# Design review: an antibody Fv against a YkuD domain-containing protein

The target is a YkuD domain-containing protein from the Parcubacteria group, possibly a single domain of the full protein. Its site combines a helix bearing acidic side chains, neighboring strands, and loops in which hydrophobic residues lie among charged ones. Every structure and outcome here is predicted, and none is measured.

Target sequence: MLGIAAIKPIGEDAVRVITINETTIVVNDVAPKLPLDGAQVESHTGNGWVVVEKRTDGLYVGGNKVVLYLSRRQQGSKSLNGYELRDEPTRKPVFNANLLDALLENPHLIPEDWKKDGEGYTRHIFFWGTIYRSPGGDPFVYSLFWSDDGWHRGSRFLLDVWNVARPAALRAVPTGRQAS

Starting design: VH: EVQLQESGPSLVKPSQTLSLTCSVTGDSSSSQSWSWIRKFPGNKLEYMGYIDDDGEAFYHPSLKSRISITRDTSKNQYYLQLNSVTTEDTATYYCASYNPDVWGAGTTVTVSS VL: DIVLTQSPATLSVTPGDSVSLSCRASQSISDVLHWYQQKSHESPRLLIKYASKLMSGIPSRFSGSGSGTDFTLSINSVETEDFGMYFCQQLRSFPLTFGGGTKLEIK

Predicted complex (target, then binder):
């Protein structure tokens, strides 16, 4: 019997997602599907097979809670574009498009509070771990958002402005406590 | 294959509102982002702002207090309003794609009393 | 705002000459710079994206180079149809900004 966490894909069309139970899947995050003819991957950060689990308090990937992150500059009055946002040092523990695709195939795993922010506006949640380049040479990132009939894939070019409606999916990192 | 055409007045008095329309033809445009750009006498170009495919607009900070960019997707039209104009707003106004790689023909607007 | 300084302001040449047009940014914009041509009574036309990517339909005598703060548009053997204004534009940071332009004119 193979180990639960180390299932290898077999063949080229094999397995990006293995269902374990109704709250848990395993996702191969190594190489994304190409989005369309002519689009290419500019960058992709992945580590292999990861366990994705919905718990009562949110979504966990590889044992780490997924949080929706807005940078401080994204929350200000300035119009920050995606090139500026990509270069921010605090945007390190991102998830890639393979997680996005797996959630779209398993939407019951997506937390309800990802649908709208505290003011009732739709969130567009971006998976910065994969950046694609269109045939015209323009980089873009895929997103996840809720509309009246379900969860959908969106996209946004780095040239665009990225406001407070457009958080990133990040791995929660321990916050430093200042013991005095 | 996408074509853009500006329309609106060629003369506007100071303190009035400049209103321009951009009409888009040749493709479905409801999922596209569109900009307004102006060229002053002396060949200075200014990127005034754009409206994204979700209908949200973003503006040059120096114009933010008096500019509005809106759309009507059922008509494939996008609009510029610039309030409280002065003679310094005299320019050729272009609508364009947001990046911009497709430009309209341009319309010259003179602000004069 | 990122300032783009183009030089020279005017360049007078004879057809067949080869020329270089300069665009300098007030801070690094990596390669996120486009070049446009605007002939009299026409709209701007995109020549080059991302400093060096020549657009489809643009003659191969046009080329671009540079990264960071210093950028060059080169025209090898200028033709009579090339006379007009040339603008650079940075897209690295909003607001997007243009250079002041270089006028390429017949000597």
């Amino acid at each position: 019997m193979l180990g639960i966490a180390a299932i290898k894909p077999i063949g080229e069309d094999a397995v990006r997602v293995i269902t374990i139970n109704e709250t848990t899947i395993v996702v191969n995050d190594v190489a994304p599907k190409l989005p369309l003819d002519g689009a290419q991957v500019e960058s992709h950060t992945g580590n292999g097979w990861v366990v994705v689990e919905k718990r009562t308090d949110g979504l966990y990937v590889g044992g780490n809670k997924v949080v929706l992150y807005l940078s401080r500059r994204q929350q200000g009055s300035k119009s920050l574009n995606g090139y500026e946002l990509r270069d921010e040092p605090t945007r390190k523990p991102v998830f890639n498009a393979n997680l996005l695709d797996a959630l779209l195939e398993n939407p019951h795993l997506i937390p309800e509070d990802w649908k709208k922010d505290g003011e009732g506006y739709t969130r567009h949640i971006f998976f910065w771990g994969t950046i694609y380049r269109s045939p015209g040479g323009d980089p873009f990132v895929y997103s996840l958002f809720w509309s009246d009939d379900g969860w959908h894939r969106g996209s946004r070019f780095l040239l665009d402005v990225w406001n407070v409606a457009r958080p990133a999916a990040l791995r929660a990192v321990p916050t430093g406590r200042q013991a005095s | 294959e996408v074509q853009l055409q500006e329309s609106g007045p060629s003369l506007v008095k100071p303190s009035q509102t400049l209103s321009l329309t951009c009409s888009v033809t040749g493709d479905s445009s409801s999922s596209q982002s569109w900009s307004w750009i102006r060229k002053f006498p002396g060949n200075k170009l200014e990127y005034m702002g754009y409206i994204d495919d979700d209908g949200e607009a973003f503006y040059h900070p120096s114009l933010k207090s008096r500019i509005s960019i809106t759309r009507d997707t059922s008509k494939n039209q996008y609009y510029l309003q610039l309030n409280s104009v002065t003679t310094e707003d005299t320019a050729t106004y272009y609508c364009a794609s947001y990046n911009p790689d497709v430009w309209g023909a341009g319309t010259t607007v003179t602000v004069s009393s | 705002d990122i300032v783009l300084t183009q030089s020279p302001a005017t360049l007078s040449v004879t057809p067949g000459d080869s020329v270089s047009l300069s665009c300098r940014a007030s801070q690094s914009i990596s390669d996120v710079l486009h070049w446009y041509q605007q002939k009299s009574h026409e709209s701007p036309r995109l020549l080059i994206k991302y400093a060096s990517k020549l657009m489809s339909g643009i003659p191969s005598r046009f080329s671009g180079s540079g990264s960071g703060t210093d950028f060059t548009l080169s025209i090898n053997s200028v033709e009579t149809e090339d006379f007009g204004m040339y603008f650079c534009q940075q897209l690295r940071s909003f607001p997007l900004t243009f250079g002041g332009g270089t006028k390429l004119e017949i000597k």

Numbering is sequential along each chain, without an antibody scheme. In the starting design, the heavy-chain CDR-H2 loop offers acidic side chains to target Arg156 and Arg166, while light-chain Lys49 and Arg92 pair with target Asp138 and Asp87. Both chains touch target Leu159 and Val161. Each design is made from, and compared with, the incumbent, meaning the best design so far.

## The surface around target Leu159

The first design combines heavy-chain Ser31Thr and Glu56Tyr with light-chain Leu96Tyr, and it is predicted to bind more loosely than the incumbent. In CDR-H2, Tyr56 gives up glutamate's salt bridge to target Arg166 and hydrogen bond to Asn163. Light-chain Tyr96 only grazes target Leu159, where leucine packed. Either loss could matter, while heavy-chain position 31 makes no steady contact in either form. The starting design stays.

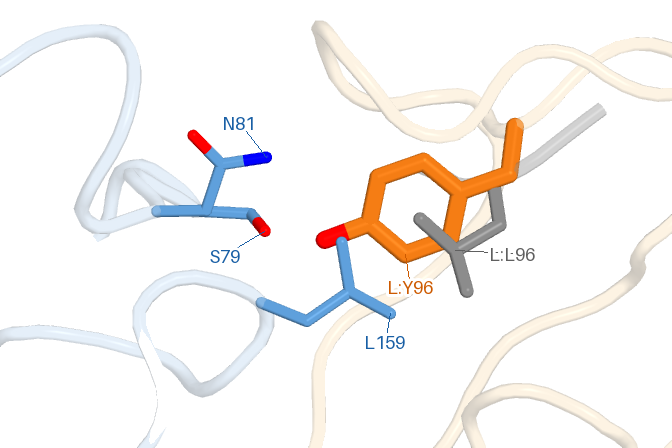
Light-chain Leu96Tyr beside target Ser79, Asn81 and Leu159, with the old side chain gray, the new one orange and target residues blue. Here and below, any dashes link polar atoms that lie close in one sampled model; the text follows the consensus of the predictions, so the two can differ.

For heavy-chain Tyr50Gln, Tyr98Leu and Asn99Thr, predicted binding improves. Gln50 replaces tyrosine's bonds to target Asp160 and Val161 with one to the Leu159 backbone, and heavy-chain Ser33 picks up target Asp160. In CDR-H3, Leu98 touches target Leu159 less than tyrosine did, but Thr99 settles against target Asp138, Phe157 and Leu159. Removing two bulky rings may let neighboring residues fit better. All three mutations carry forward.

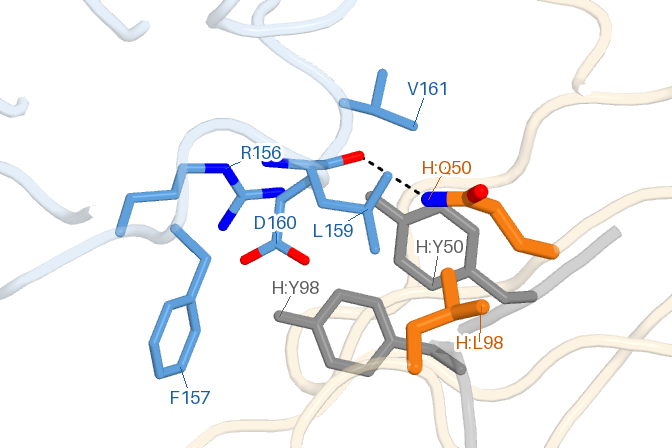
Heavy-chain Tyr50Gln and Tyr98Leu near target Phe157, Leu159, Asp160 and Val161.

## The charged patches

With light-chain Lys49Arg and Ser93Thr, we can expect looser binding. Framework Arg49 keeps lysine's bonds to target Asp138 and the Gly136 backbone, and Thr93 still rests on target Glu84. Some light-chain packing on target Tyr83 and Asp87 disappears, but the mutated residues' own contacts do not explain the decline.

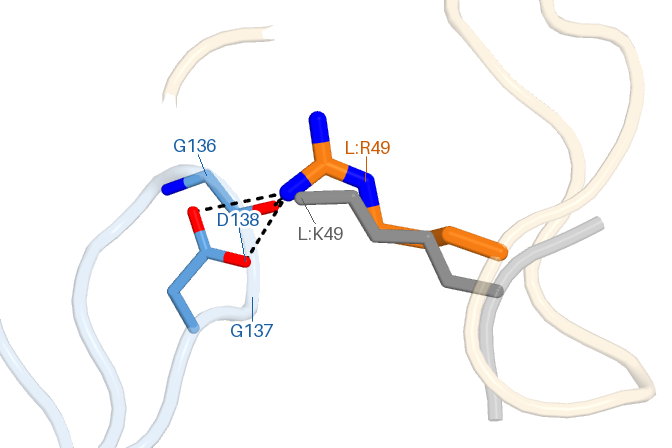
Light-chain Lys49Arg beside target Gly136, Gly137 and Asp138.

The design with heavy-chain Leu98Ala and light-chain Leu91Val and Arg92Lys roughly parallels the incumbent in modelled binding. Both shortened hydrophobic residues lose touch with target Leu159, while Lys92 preserves the salt bridge to target Asp87. New polar contacts, including heavy-chain Glu56 with target Arg166, may compensate. The incumbent stays.

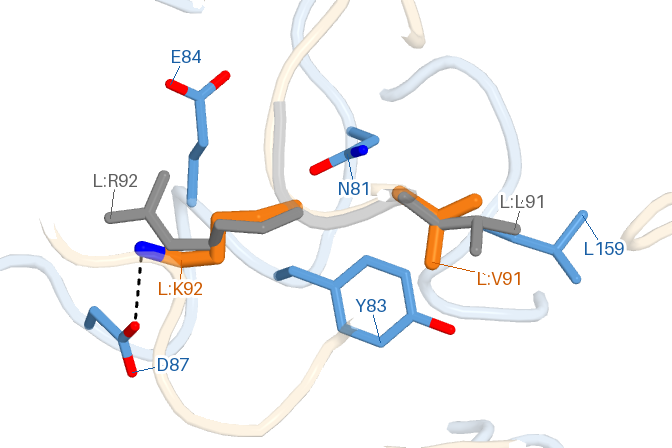
Light-chain Arg92Lys and Leu91Val near target Asn81, Tyr83, Asp87 and Leu159.

Heavy-chain Gln50Met and Glu56Arg with light-chain Ser93His are predicted to weaken binding. Met50 lies against target Val161 but cannot reproduce glutamine's hydrogen bond. Arg56 brings a positive charge close to target Arg166, a plausible source of repulsion, and His93 only brushes target Glu84, where serine packed.

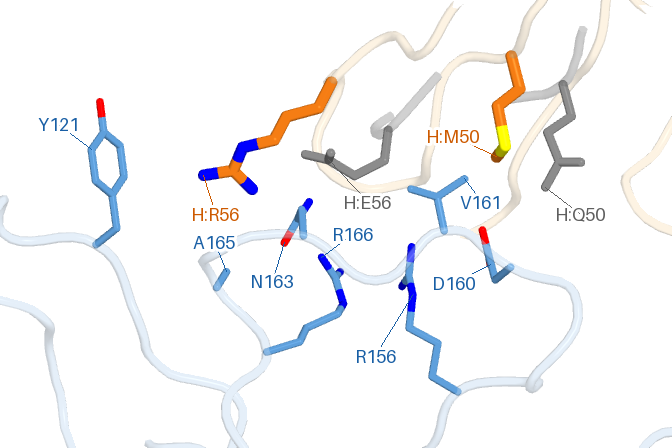
Heavy-chain Glu56Arg and Gln50Met near target Val161, Asn163 and Arg166.

## CDR-L3 and the target loops

Next come heavy-chain Leu98Tyr and light-chain Phe94Met, and the computed result is a looser binder. Restored Tyr98 packs against target Leu159 and bonds to its backbone. Met94 keeps phenylalanine's contacts with target Leu80 and Asn81 and adds a backbone bond to Glu84, but loses Val161. The ring's reach across both target loops may be worth more than the added bonds.

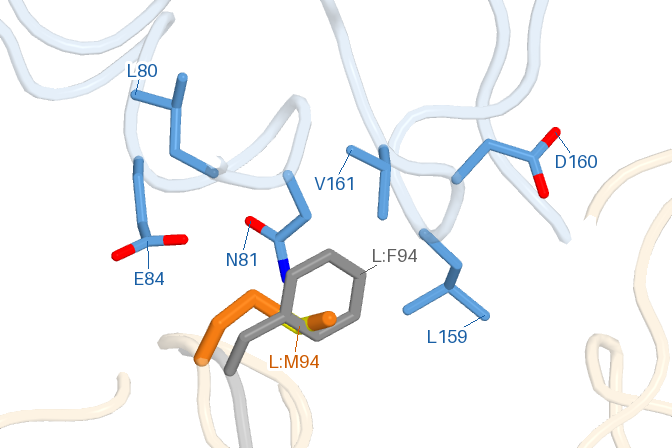
Light-chain Phe94Met among target Leu80, Asn81, Glu84 and Val161.

For light-chain Lys49Tyr, Leu91Thr and Phe94Ser, predicted binding deteriorates sharply. The complex cannot be placed with confidence, so its new contacts are unknown. The replaced residues supplied a salt bridge to target Asp138 and hydrophobic contact with Leu159, Leu80 and Val161, possibly too much to surrender at once.

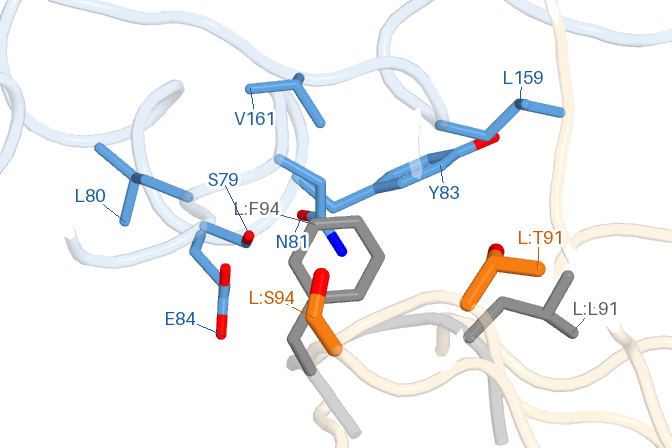
Light-chain Phe94Ser and Leu91Thr, shown with target Leu80, Asn81, Leu159 and Val161.

If we introduce light-chain Ser93Arg and Phe94Ala, the prediction is looser binding. Arg93 stays against target Glu84 and gains a salt bridge to Asp87. Ala94 meets target Ser79 and Glu84 but abandons Leu80, Asn81 and Val161. The extra charge pair apparently cannot make up for the missing ring.

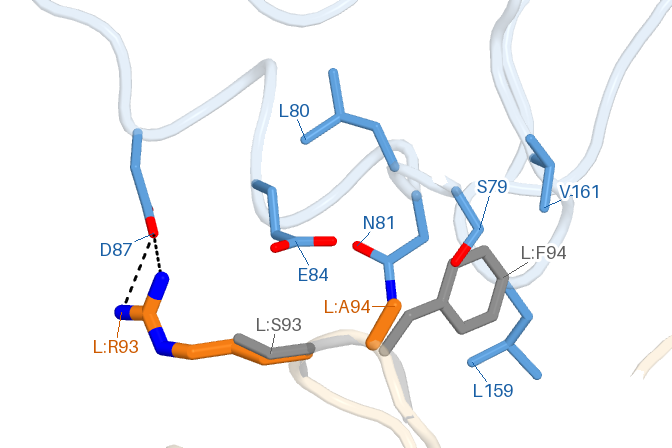
Light-chain Phe94Ala and Ser93Arg near target Leu80, Glu84, Asp87 and Val161.

The light-chain Asp31Ser and Leu91Met design outperforms the incumbent in predicted binding. Met91, like leucine, touches target Leu159 and bonds through its backbone to target Asn81. Position 31, in CDR-L1, has no steady contact before or after. The gains appear elsewhere: light-chain Ser30 bonds to target Asp87, and heavy-chain Thr99 and Glu56 to target Asp138 and Arg166. Methionine's flexibility or the removal of a negative charge could be responsible. Both mutations carry forward.

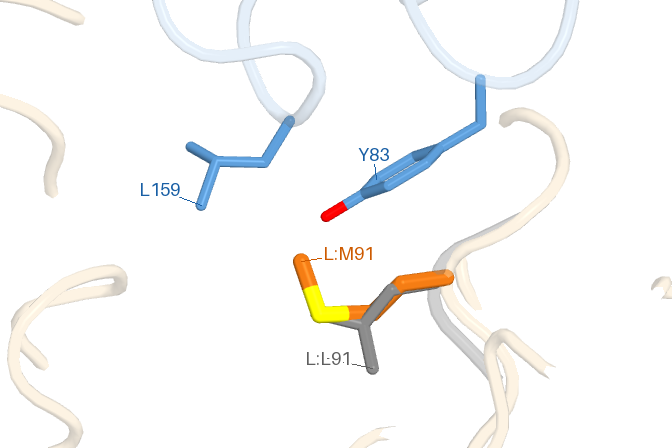
Light-chain Leu91Met beside target Tyr83 and Leu159.

Light-chain Phe94Thr and Leu96Tyr are evaluated next, and the resulting binder is predicted to be looser. Tyr96 forms hydrogen bonds to target Asn81 and the Leu159 backbone, where leucine had no steady contact. Thr94 exchanges the ring's packing for bonds to target Glu84. Polar gains again seem a poor substitute for hydrophobic cover.

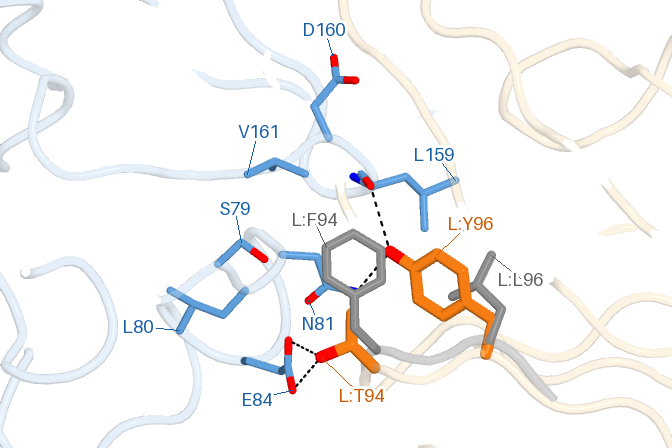
Light-chain Phe94Thr and Leu96Tyr near target Asn81, Glu84, Leu159 and Val161.

## Salt bridges and their neighbors

For heavy-chain Glu56Asp with light-chain Lys49Ser, binding is expected to deteriorate. Asp56 retains glutamate's partners, target Asn163 and Arg166, and adds Arg156 and Val161. Ser49 loses both of lysine's partners, target Gly136 and Asp138, which makes that short, neutral side chain the likelier cause.

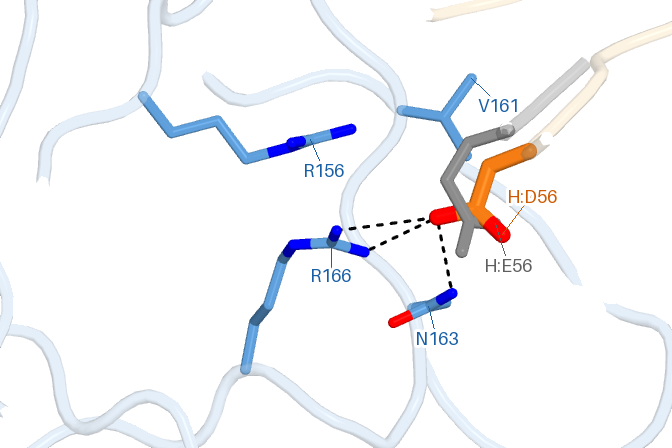
Heavy-chain Glu56Asp among target Arg156, Val161, Asn163 and Arg166.

With heavy-chain Gln50Trp and light-chain Arg92Leu, we can expect much looser binding. No reliable arrangement of the complex emerges. Leucine cannot keep arginine's salt bridge to target Asp87, and tryptophan may be too large for glutamine's place beside the target Leu159 backbone.

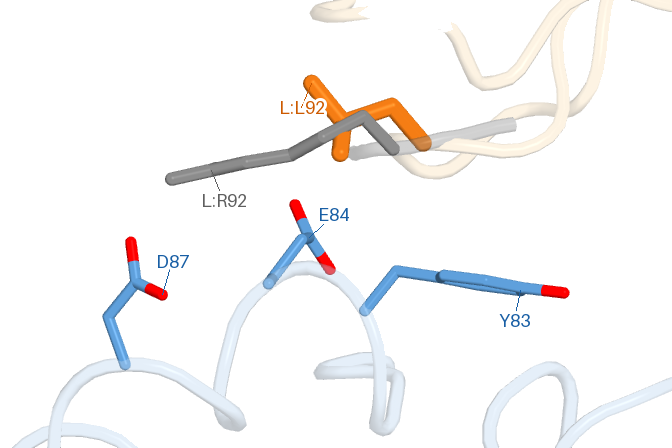
Light-chain Arg92Leu, shown with target Tyr83, Glu84 and Asp87.

The light-chain Arg92Lys and Phe94Tyr design underperforms the incumbent in computed binding. Lys92 still pairs with target Asp87 but covers less of the helix. Tyr94 keeps the ring's packing and adds bonds to the backbone of target Leu159 and Val161, so the contacts offer little explanation. Since an earlier design tolerates Lys92, the cost of burying tyrosine's hydroxyl is one possibility.

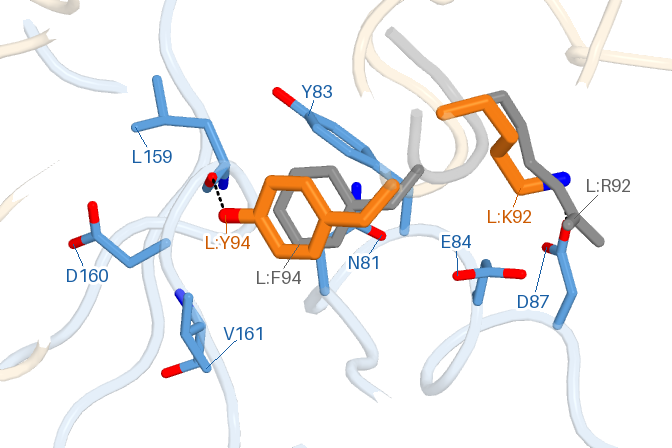
Light-chain Phe94Tyr and Arg92Lys near target Tyr83, Asp87, Leu159 and Val161.

## CDR-H2 and CDR-L2

Heavy-chain Gln50Tyr and Asp52Ser with light-chain Lys53Tyr are predicted to weaken binding greatly. Tyr50 and Ser52 both bond to target Asp160, while heavy-chain Ser33 lets go of it. Glutamine's bond to target Leu159 and aspartate's salt bridge to target Arg156 are gone. Tyr53 removes a like charge near target Arg133 but makes no steady contact itself.

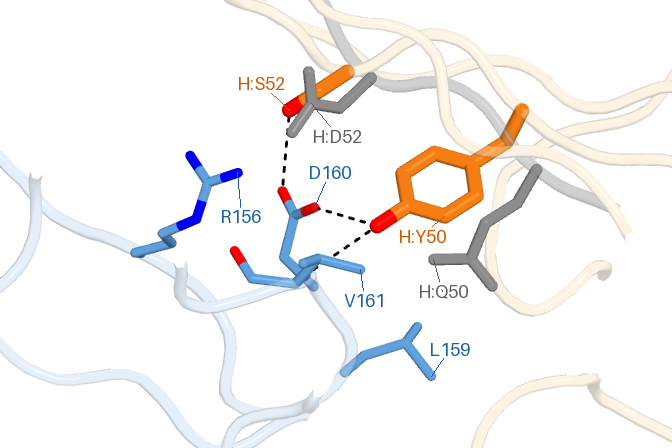
Heavy-chain Gln50Tyr and Asp52Ser near target Arg156, Leu159, Asp160 and Val161.

Heavy-chain Asp52Gln with light-chain Tyr50Phe gives a binder modelled to be about as tight as the incumbent, which stays. Gln52 loses the salt bridge to target Arg156 but rests against Asp160 without charge repulsion, perhaps an even trade. Phe50 gives up hydrogen bonds to target Tyr83 and Asp138 yet still packs against Tyr83 and Pro139, suggesting that the hydroxyl is dispensable.

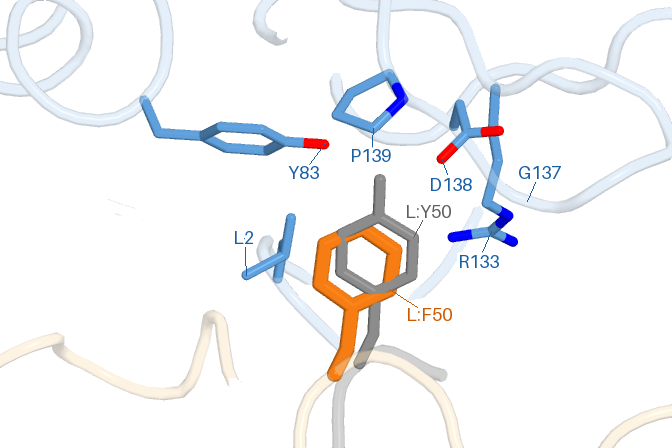
Light-chain Tyr50Phe beside target Tyr83, Asp138 and Pro139.

For heavy-chain Gln50Tyr with light-chain Lys53Tyr and Met91Leu, predicted binding declines. Tyr50 again bonds to target Asp160 as heavy-chain Ser33 loses it, Tyr53 finds no partner, and Leu91 keeps methionine's contacts. The repeated rearrangement hints that glutamine suits heavy-chain position 50 better, although both designs restoring tyrosine there also carry light-chain Lys53Tyr.

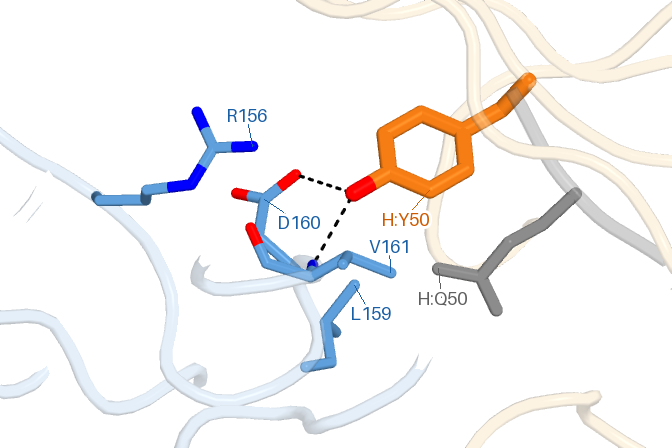
Heavy-chain Gln50Tyr near target Arg156, Leu159, Asp160 and Val161.

If we introduce light-chain Met91Val and Phe94Leu, the computed binding is looser. Val91 retains contact with target Asn81 and Leu159. Leu94, like methionine there, touches target Leu80 and Asn81 but misses Val161, and heavy-chain Gln50 loses its bond to the target backbone. Hydrophobicity alone appears insufficient at light-chain position 94.

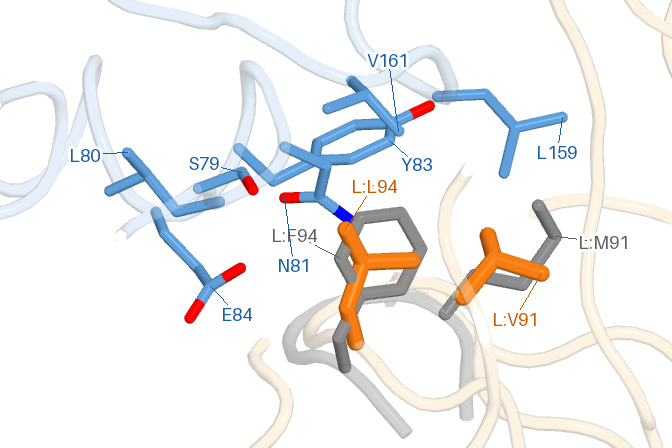
Light-chain Phe94Leu and Met91Val near target Leu80, Asn81, Leu159 and Val161.

## The whole interface

The best design carries heavy-chain Tyr50Gln, Tyr98Leu and Asn99Thr with light-chain Asp31Ser and Leu91Met. It is predicted to bind far better than the starting design, and its interface is modelled with confidence.

Final design: VH: EVQLQESGPSLVKPSQTLSLTCSVTGDSSSSQSWSWIRKFPGNKLEYMGQIDDDGEAFYHPSLKSRISITRDTSKNQYYLQLNSVTTEDTATYYCASLTPDVWGAGTTVTVSS VL: DIVLTQSPATLSVTPGDSVSLSCRASQSISSVLHWYQQKSHESPRLLIKYASKLMSGIPSRFSGSGSGTDFTLSINSVETEDFGMYFCQQMRSFPLTFGGGTKLEIK

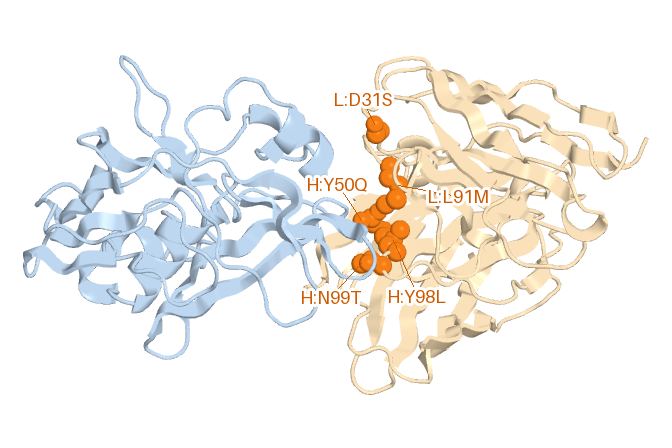
The final complex, with the target pale blue, the binder pale orange and side chains that differ from the start as orange spheres.

Every design changes several residues, so preferences at single positions are inferences. The predictions most consistently favor light-chain Phe94, spanning target Leu80, Asn81 and Val161. Every design replacing it fares worse, even with tyrosine. Around target Leu159, they favor light-chain Met91 (introduced with Ser31) and the heavy-chain combination of Gln50, Leu98 and Thr99, which supplies a hydrogen bond to the target backbone and compact packing.

They also favor complementary charges: light-chain Lys49 facing target Asp138, a positive side chain at light-chain position 92 facing target Asp87, and acidic heavy-chain residues 54 and 56 facing target Arg166. An aromatic ring at light-chain position 50 covers target Tyr83 and Pro139, seemingly with or without its hydroxyl.

The predictions argue against bulky rings at heavy-chain position 50, arginine or tyrosine at heavy-chain position 56, replacing light-chain Lys49, and trading the packing of light-chain Phe94 for extra hydrogen bonds.